The site on this target is a greasy patch ringed by charge. Isoleucine, leucine, alanine and phenylalanine side chains form its middle, while histidines and several acidic residues crowd the edges, and exposed loop backbone needs hydrogen-bonding partners. A binder has to cover the hydrophobic surface without stranding those polar groups. The target is the molybdenum cofactor carrier protein from Verrucomicrobiales, possibly one domain of it, and the binder is a nanobody. Structures and binding effects on this page all come from computation; none is an experimental finding.

Target sequence: MKRLKVVGVMGCGHQGHEEFSLPLGRMLARLEVHLLTGGGSGVMQSVSEGFHSVAERPGLVLGILPGSHGNGSPVPPEGYPNKYVELVIRTHLPDRGEDGVSILSRNAINITTSDAVIILPGGSGTASEAKLAREFDKPVIGFGGGGSLLNINQAESLAEVEQFLRAAL

Starting nanobody sequence: QVQLQESGGGLVQAGGSLRLSCAASGYTVSTLPHGWYRQAPGKEREFVAAIFRKGSTGYADSVKGRFTISRDNAKNTVYLQMNSLKPEDTAVYYCAAVSYGPPFEEYWGQGTQVTVSS

This is the structural model for those sequences.
């Protein structure tokens, strides 16, 4: 029995960056991988949309969701999951965004679950996930300029992302 | 058995400094990520600082530049150096450690009170 690899995709929670995220999602869907995101909006949603749009695909869209603040509730915040998440994993871990480096953020679980990480453009929450990828020794690459200010190696094309995945997985 | 013991809290005037300690027992401190959290009366517990296994750190925006998390492996202890303290920093400070598993486990200290007077 072959276990599919997991590709984590990180990026802005408010803008989809669809010129990068939609084609990335479609390309990943043709590989023998699951797509993993934090299950929210923006890049998380648009890359999931691209993946979901491919009819014959080996993998699923996974989402590992934050919990709500207070008492560690496993109820996801409003807007989670986005409509393209096929397998939902709930956590009690409420810290996200600016607090994404907290040990009580699901970001560390997203990163440790990923076999490789792709960083699309984003803000401080995305920067924290790039930092965590390095902390946990995960292969990581930027696409569309994601993570460029963090000295993350950059893919110039989807072909380079696929080449990176072939080497990393 | 994993245990965390905070110490070093107290009363300090605004602008002053304190160093909190979190003594770990039952495990080697360098094998888990640790964090400091704080809770003021009537507020939710909030993130302050984190240190991960390889030494990478992170901070809440409200404390960046003023607080430093560190680890002393020989003493099996995590520290929070708090400088330029403000009355808004008044809270109970908790040390935590997490194993991401399997299984996922959270460990918490009892907390130590920090009171910053104006």
């Amino acid at each position: 029995m072959k276990r599919l690899k997991v590709v984590g995709v990180m990026g802005c929670g408010h803008q989809g960056h669809e010129e990068f995220s939609l084609p990335l999602g479609r390309m990943l869907a043709r590989l023998e991988v699951h797509l993993l995101t934090g299950g929210g909006s923006g890049v998380m949603q648009s890359v999931s949309e691209g993946f979901h749009s491919v009819a014959e695909r080996p993998g699923l869209v996974l989402g590992i969701l934050p919990g709500s603040h207070g008492n560690g509730s496993p109820v996801p915040p409003e807007g989670y999951p986005n409509k393209y998440v096929e397998l939902v994993i709930r956590t009690h871990l409420p810290d996200r965004g600016e607090d994404g480096v907290s040990i009580l953020s699901r970001n560390a679980i997203n990163i440790t679950t990923s076999d490789a990480v792709i960083i699309l453009p984003g803000g401080s929450g995305t920067a924290s996930e790039a930092k965590l990828a390095r902390e946990f020794d995960k292969p990581v690459i930027g696409f569309g300029g994601g993570g460029s200010l963090l000295n993350i190696n950059q893919a110039e094309s989807l072909a380079e992302v696929e080449q990176f995945l072939r080497a990393a997985l | 058995q994993v245990q965390l013991q905070e110490s070093g809290g107290g009363l300090v005037q605004a602008g002053g400094s304190l160093r909190l300690s979190c003594a770990a027992s039952g495990y080697t401190v360098s094998t888990l990520p640790h964090g400091w959290y704080r809770q003021a009366p009537g507020k939710e517990r909030e993130f302050v600082a984190a240190i991960f296994r390889k030494g990478s750190t992170g901070y809440a925006d409200s404390v960046k530049g003023r607080f430093t998390i560190s680890r002393d492996n020989a003493k099996n202890t995590v520290y929070l150096q708090m400088n330029s303290l403000k009355p808004e920093d008044t809270a109970v400070y908790y040390c935590a450690a997490v194993s991401y598993g399997p299984p996922f486990e959270e460990y918490w200290g009892q907390g130590t009170q920090v009171t910053v007077s104006s």

Numbering runs sequentially along each chain, not by an antibody scheme. In the starting model, binder Tyr100 in CDR3 lies against target Ala108, Ile109 and Phe136, and binder Phe52 in CDR2 covers target Val101, Ile103, Leu132, Glu135 and Phe136. Binder Pro33, Tyr37 and Val98 gather around target Ile103. At the edges, binder Glu106 hydrogen-bonds to target His92, and binder Lys54 forms a salt bridge with target Asp137.

Round 1 makes the mutation E106Y in CDR3 of the starting design, and it is computed to be strongly unfavorable. Glu106 hydrogen-bonds to target His92 and rests on target Leu104. Tyr106 gives up both, touching target Leu93 and Ile103 and hydrogen-bonding to the Ile103 backbone, while binder Tyr100 loses its own bond to that backbone. The likely cost is the loss of an acidic partner for the histidine. The starting design remains the running best.

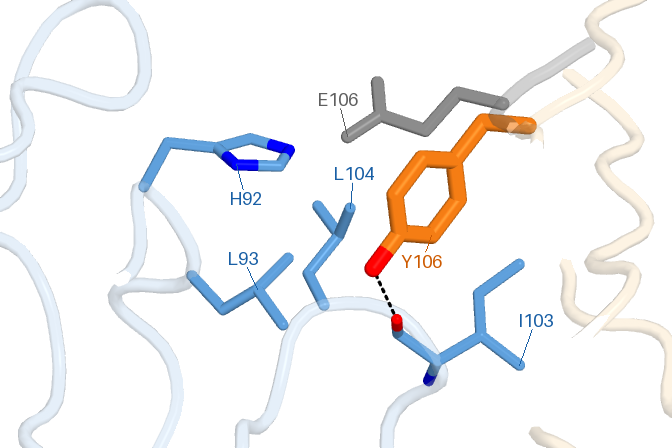
E106Y in close-up, with the old side chain gray, the new one orange, and target His92, Leu93, Ile103 and Leu104 blue. Each close-up shows one of several predicted models, with close polar atoms joined by dashes; the text follows the consensus of the predictions, so the two can differ.

Round 2 tests Y100T, also in CDR3; this is computed to be unfavorable, and the running best stands. Tyr100 hydrogen-bonds to the backbone of target Ile103 and covers Ala108, Ile109 and Phe136. Thr100 keeps only the Phe136 contact, and the whole binder shifts in the model. Threonine is probably too small, and lacks the aromatic ring, to fill this space.

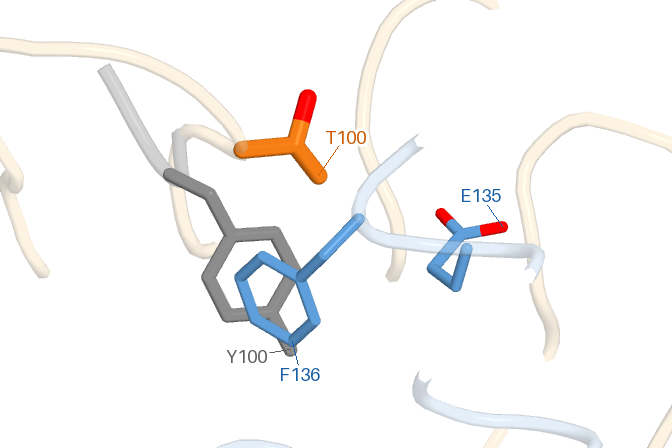
Y100T near target Glu135 and Phe136, with the old binder laid onto the new pose.

Round 3 is F104W, one aromatic for another in CDR3. The swap is computed to be unfavorable, so it is not kept. Phe104 sits against target His92 and Leu93; Trp104 holds Leu93 and reaches Ile109 but drops His92, and binder Tyr100 loses its contact with Ile109. The larger ring system may simply fit this corner less well.

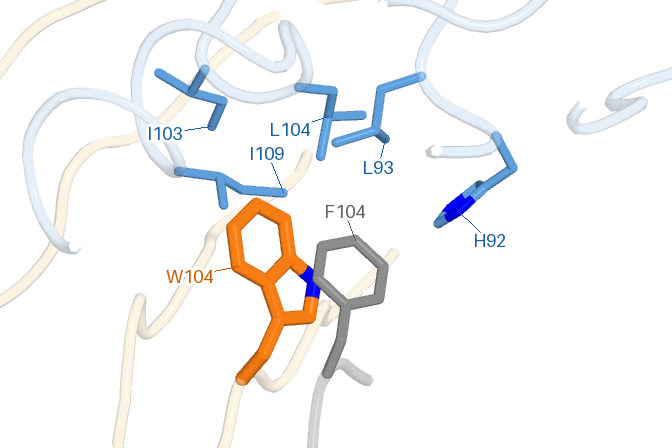
F104W with target His92, Leu93, Ile103, Leu104 and Ile109.

Round 4 returns to position 106 with E106N, which is computed to be strongly unfavorable and is dropped. Asn106 makes no lasting contact with the target, so both the hydrogen bond to His92 and the contact with Leu104 disappear. Binder Phe104 also lets go of target Leu93. Asparagine is shorter than glutamate and uncharged, which plausibly explains the lost reach and pairing.

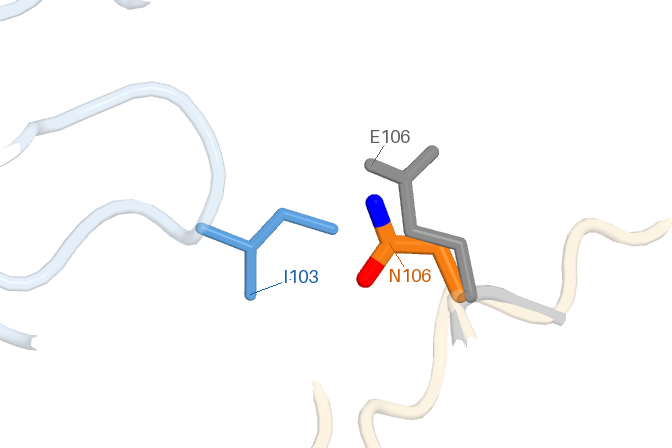
E106N near target Ile103, with the old binder laid onto the new pose.

Round 5 places a larger side chain in CDR1 with G35L. It is computed to be strongly unfavorable, leaving the running best unchanged. Gly35 only grazes target Ile103, and with Leu35 the model finds no dependable placement, so there are no new contacts to interpret. The added bulk may not be tolerated here.

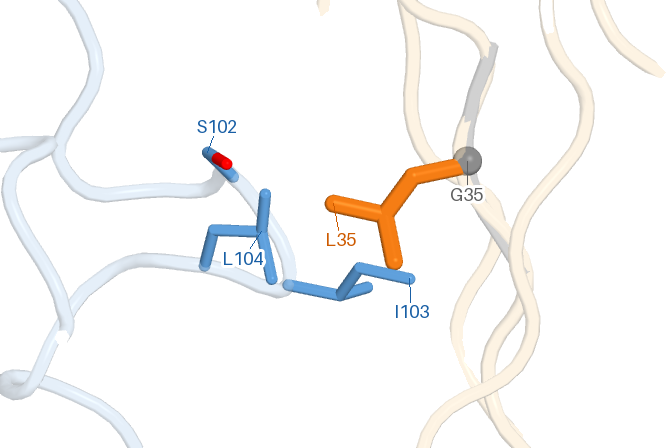
G35L with target Ser102, Ile103 and Leu104, the variant laid onto the earlier design's pose.

Round 6 stays in CDR1 with P33D, computed to be strongly unfavorable and not carried forward. Pro33 lies against target Ile103. Asp33 leaves the model without a trustworthy arrangement, and a negative charge beside a greasy isoleucine is a reasonable suspect.

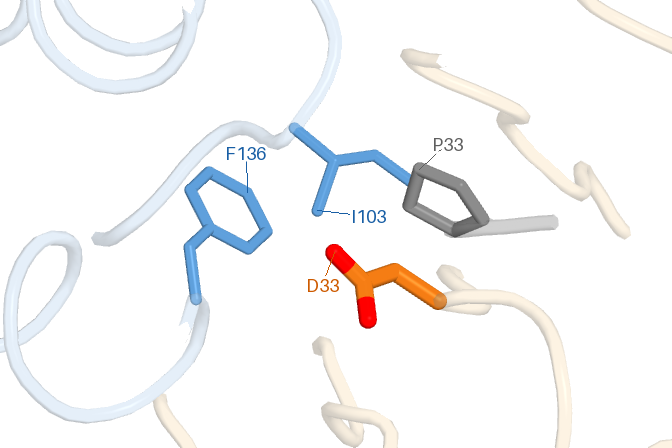
P33D with target Ile103 and Phe136.

Round 7 combines R53K in CDR2 with F104Y in CDR3, and the pair is computed to be favorable. It becomes the running best. Lys53 keeps the backbone hydrogen bond that Arg53 makes to target Glu135. Tyr104 stays against target His92 and touches Ile109, where Phe104 touches Leu93. Tyrosine keeps the aromatic ring and adds a polar hydroxyl, which may suit this mixed surface, but the two mutations are not separated and neither can be credited alone.

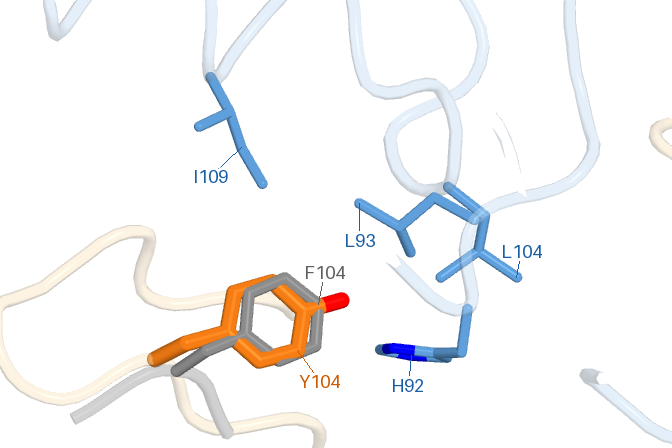
F104Y with target His92, Leu93, Leu104 and Ile109.

Round 8 adds S56T in CDR2 to that design. This too is computed to be favorable, and the running best now includes it. Ser56 hydrogen-bonds to target Glu135; Thr56 keeps that bond, adds one from its own backbone, and rests against the same glutamate. Binder Lys54 gains contact with target Asp137, although binder Pro33 loses Ile103 and binder Glu44 loses His69. Threonine's extra methyl group probably helps it cover Glu135 while its hydroxyl stays available.

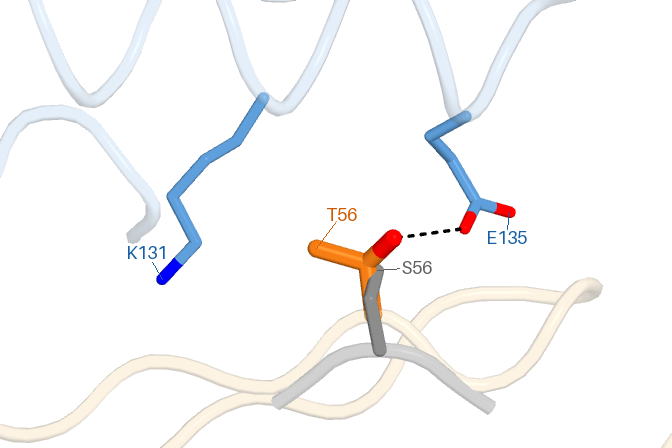
S56T with target Lys131 and Glu135.

Round 9 tries F52H at the centre of CDR2 and is computed to be strongly unfavorable, so Phe52 stays. His52 gains a hydrogen bond to the backbone of target Val101 and still touches Leu132 and Glu135, but it loses the packing of Phe52 against Val101, Ile103 and Phe136. One polar contact apparently does not repay that much lost hydrophobic cover.

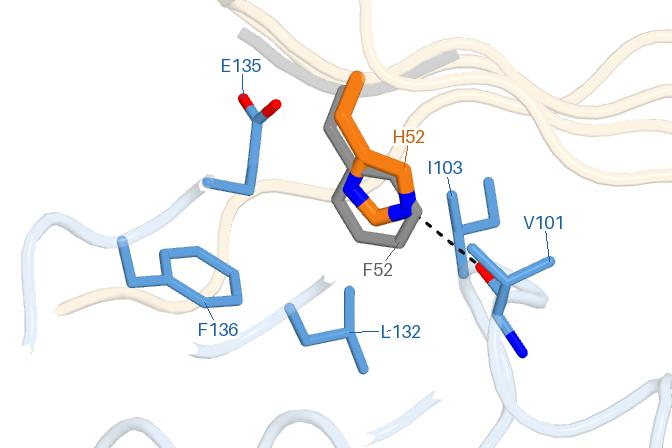
F52H with target Val101, Ile103, Leu132, Glu135 and Phe136.

Round 10 puts leucine at CDR3 position 104, as Y104L. The result is computed to be strongly unfavorable and the mutation is discarded. In the running best, Tyr104 sits on target His92 and Leu93; Leu104 of the binder keeps only Leu93. Binder Tyr37 swaps its bond to the Ile103 backbone for one to target Asp95, and binder Tyr100 loses Ile109. The missing aromatic ring is the likeliest reason for losing the histidine.

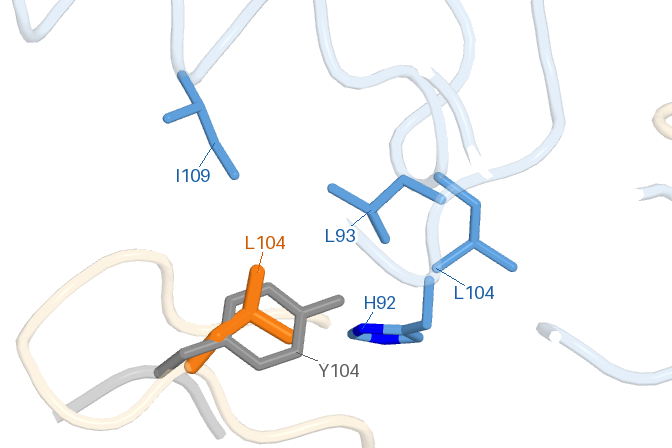
Y104L with target His92, Leu93, Leu104 and Ile109.

Round 11 goes back to position 52 with F52Y, computed to be favorable and taken into the running best. Tyr52 keeps every target contact of Phe52 (Val101, Ile103, Leu132, Glu135 and Phe136) and adds hydrogen bonds to the backbone of Val101 and Ser102. Binder Pro33 also regains Ile103. The gain plausibly comes from adding a polar group without giving up the ring.

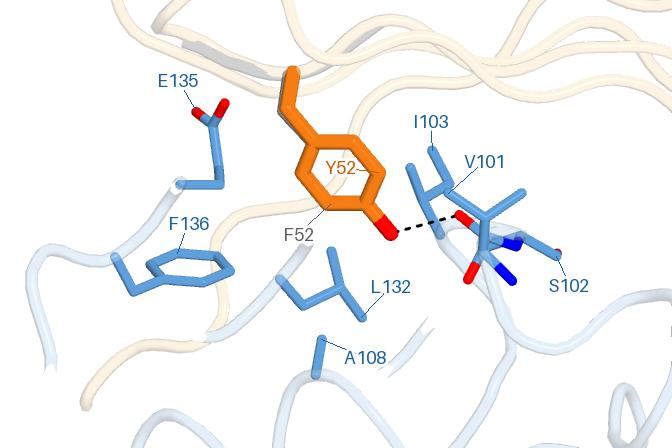
F52Y with target Val101, Ser102, Ile103, Ala108, Leu132, Glu135 and Phe136.

Round 12 pairs H34V in CDR1 with K53Y in CDR2. Together they are computed to be unfavorable, and neither is kept. Val34 grazes target Ile103 much as His34 does. Tyr53 retains the backbone hydrogen bond to Glu135 and even gains contact with Phe136. The contacts do not explain the decline, and the pair leaves its source open.

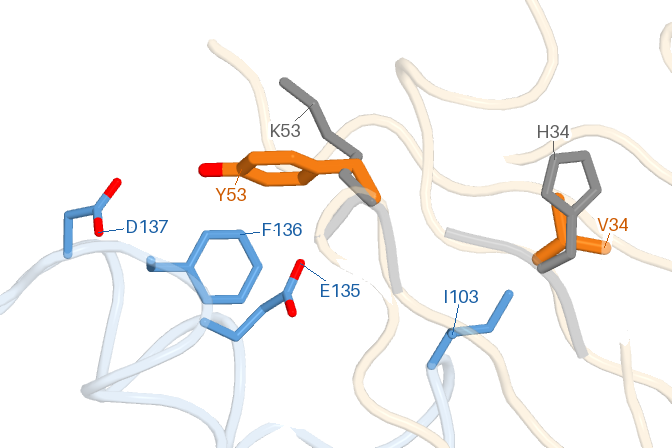
K53Y and H34V with target Ile103, Glu135, Phe136 and Asp137.

Round 13 tests E106Q, nearly a pure change of charge, and it is computed to be strongly unfavorable; Glu106 is retained. Gln106 only brushes target His92, Leu93 and Leu104, without the hydrogen bond to His92, and binder Tyr100 loses Ile109. Since glutamine is about the size of glutamate, the negative charge itself seems to matter.

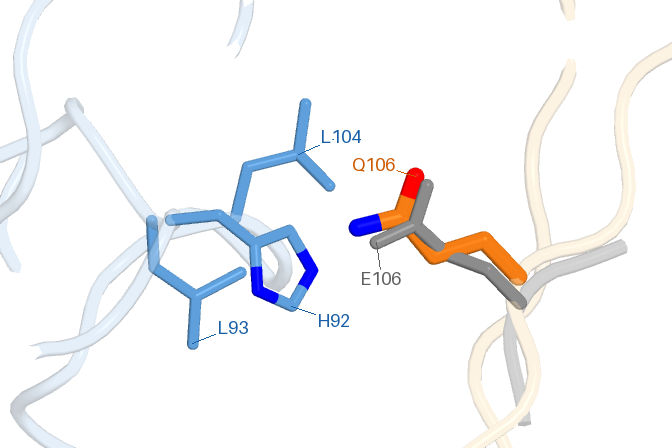
E106Q with target His92, Leu93 and Leu104.

Round 14 joins two CDR2 mutations, Y52D and G58T, computed to be strongly unfavorable together. The running best is unchanged. Tyr52 spans the hydrophobic patch and bonds to the Val101 and Ser102 backbone, while Gly58 lightly touches Val101. The double mutant has no reliable modelled placement. An acid in place of the ring would suit this patch poorly, but the share owed to G58T is unknown.

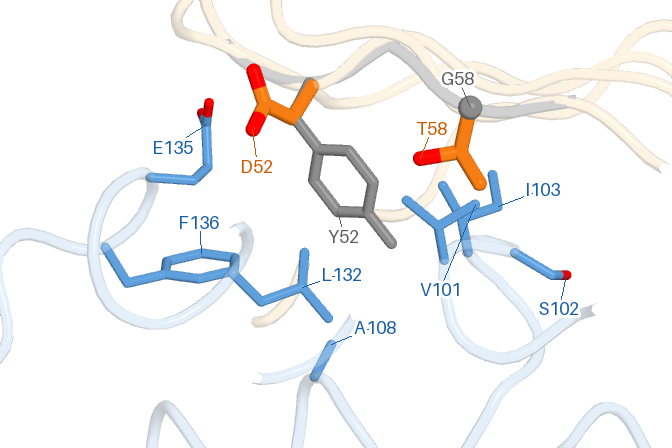
Y52D and G58T with target Val101, Ser102, Ile103, Ala108, Leu132, Glu135 and Phe136, the variant laid onto the earlier design's pose.

Round 15 replaces the CDR3 tyrosine with arginine, Y100R. It is computed to be strongly unfavorable and goes no further. Tyr100 covers target Ala108, Ile109 and Phe136 and bonds to the Ile103 backbone; for Arg100 the model gives no pose worth reading. A charged chain without an aromatic ring is probably a poor match for that surface.

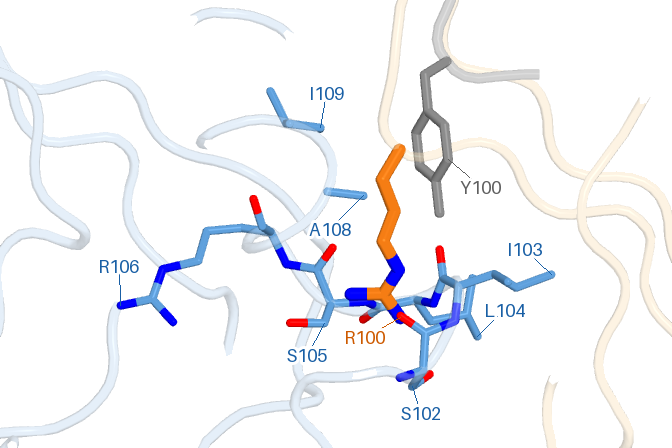
Y100R with target Ser102, Ile103, Leu104, Ser105, Arg106, Ala108 and Ile109, the variant laid onto the earlier design's pose.

Round 16 keeps position 52 hydrophobic but smaller, with Y52V. This is computed to be strongly unfavorable, and Tyr52 stays. Again no credible placement emerges, so individual lost contacts cannot be listed. Valine has neither the ring nor the hydroxyl of tyrosine, and its small size probably leaves the patch underfilled.

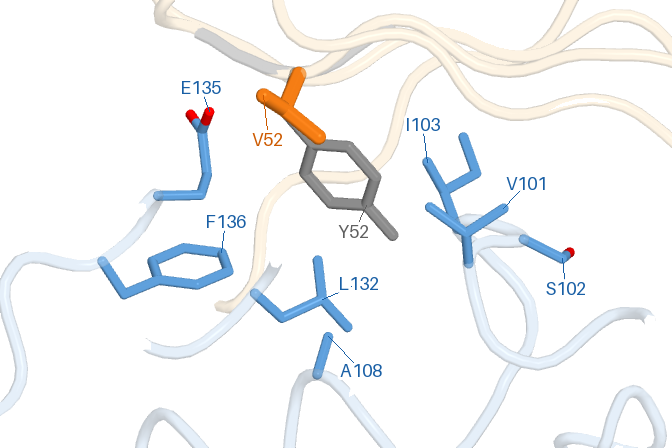
Y52V with target Val101, Ser102, Ile103, Ala108, Leu132, Glu135 and Phe136, the variant laid onto the earlier design's pose.

Round 17 makes the small CDR2 change G58S, yet it is computed to be strongly unfavorable and is rejected. Ser58 gains firmer contact with target Val101 than Gly58 has. Meanwhile binder Tyr52 loses its hydrogen bond to the Ser102 backbone, and binder Tyr100 loses Ile109. Even a small added side chain may disturb its neighbors, though these contacts only partly account for so large a drop.

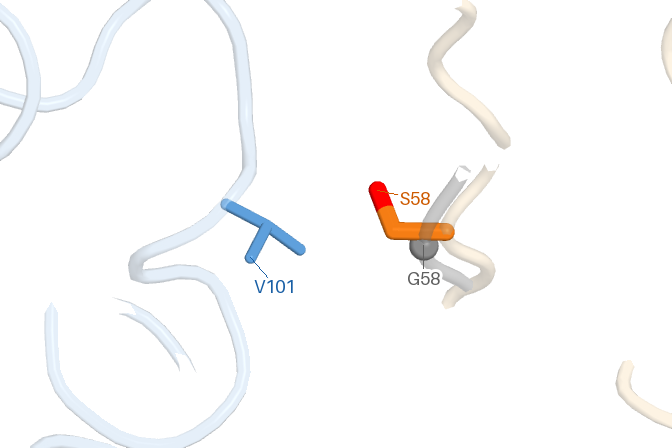
G58S with target Val101.

Round 18 turns to V98S in CDR3, computed to be strongly unfavorable and not adopted. Ser98 still touches target Ile103, as Val98 does, but binder Pro33 and Tyr52 both lose that isoleucine, and binder Glu44 loses its bond to the Gly70 backbone. A smaller, more polar side chain probably supports this hydrophobic cluster less well.

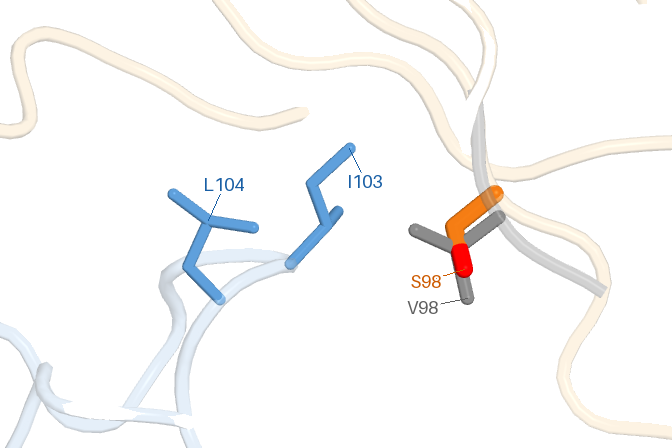
V98S with target Ile103 and Leu104.

The overall best is therefore the design from round 11, carrying R53K, F104Y, S56T and F52Y. Its predicted improvement over the starting design is large, and its modelled interface is confident.

Final nanobody sequence: QVQLQESGGGLVQAGGSLRLSCAASGYTVSTLPHGWYRQAPGKEREFVAAIYKKGTTGYADSVKGRFTISRDNAKNTVYLQMNSLKPEDTAVYYCAAVSYGPPYEEYWGQGTQVTVSS

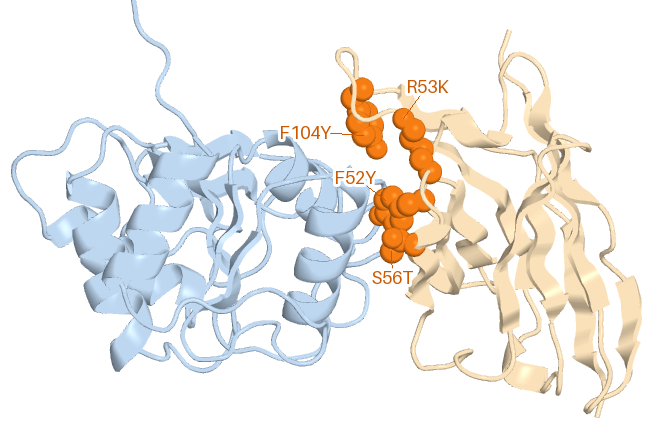
The whole final complex, with the target pale blue, the binder pale orange, and the side chains that differ from the start shown as orange spheres.

What the predictions favor for this target is a binder with aromatic side chains over the greasy center and well-matched polar groups at the rim. Binder position 52 wants tyrosine: phenylalanine serves, but histidine and valine fare much worse, as does aspartate in its pair. Position 100 also wants its tyrosine, since neither threonine nor arginine replaces it. At position 104, an aromatic of moderate size looks best; tryptophan and leucine both lose ground, while tyrosine's advantage over phenylalanine is tested only alongside R53K. Position 106 needs glutamate facing target His92, as tyrosine, asparagine and glutamine all lose that hydrogen bond. Threonine at 56 is favored over serine beside target Glu135. Around target Ile103, the predictions support keeping Pro33 and Val98 and avoiding added polarity or charge there. Glycine is best left alone at 35 and 58. Position 53 remains unsettled, because both of its mutations come with a partner. Binder Asp61, which sits near the like-charged target Glu98, is untested.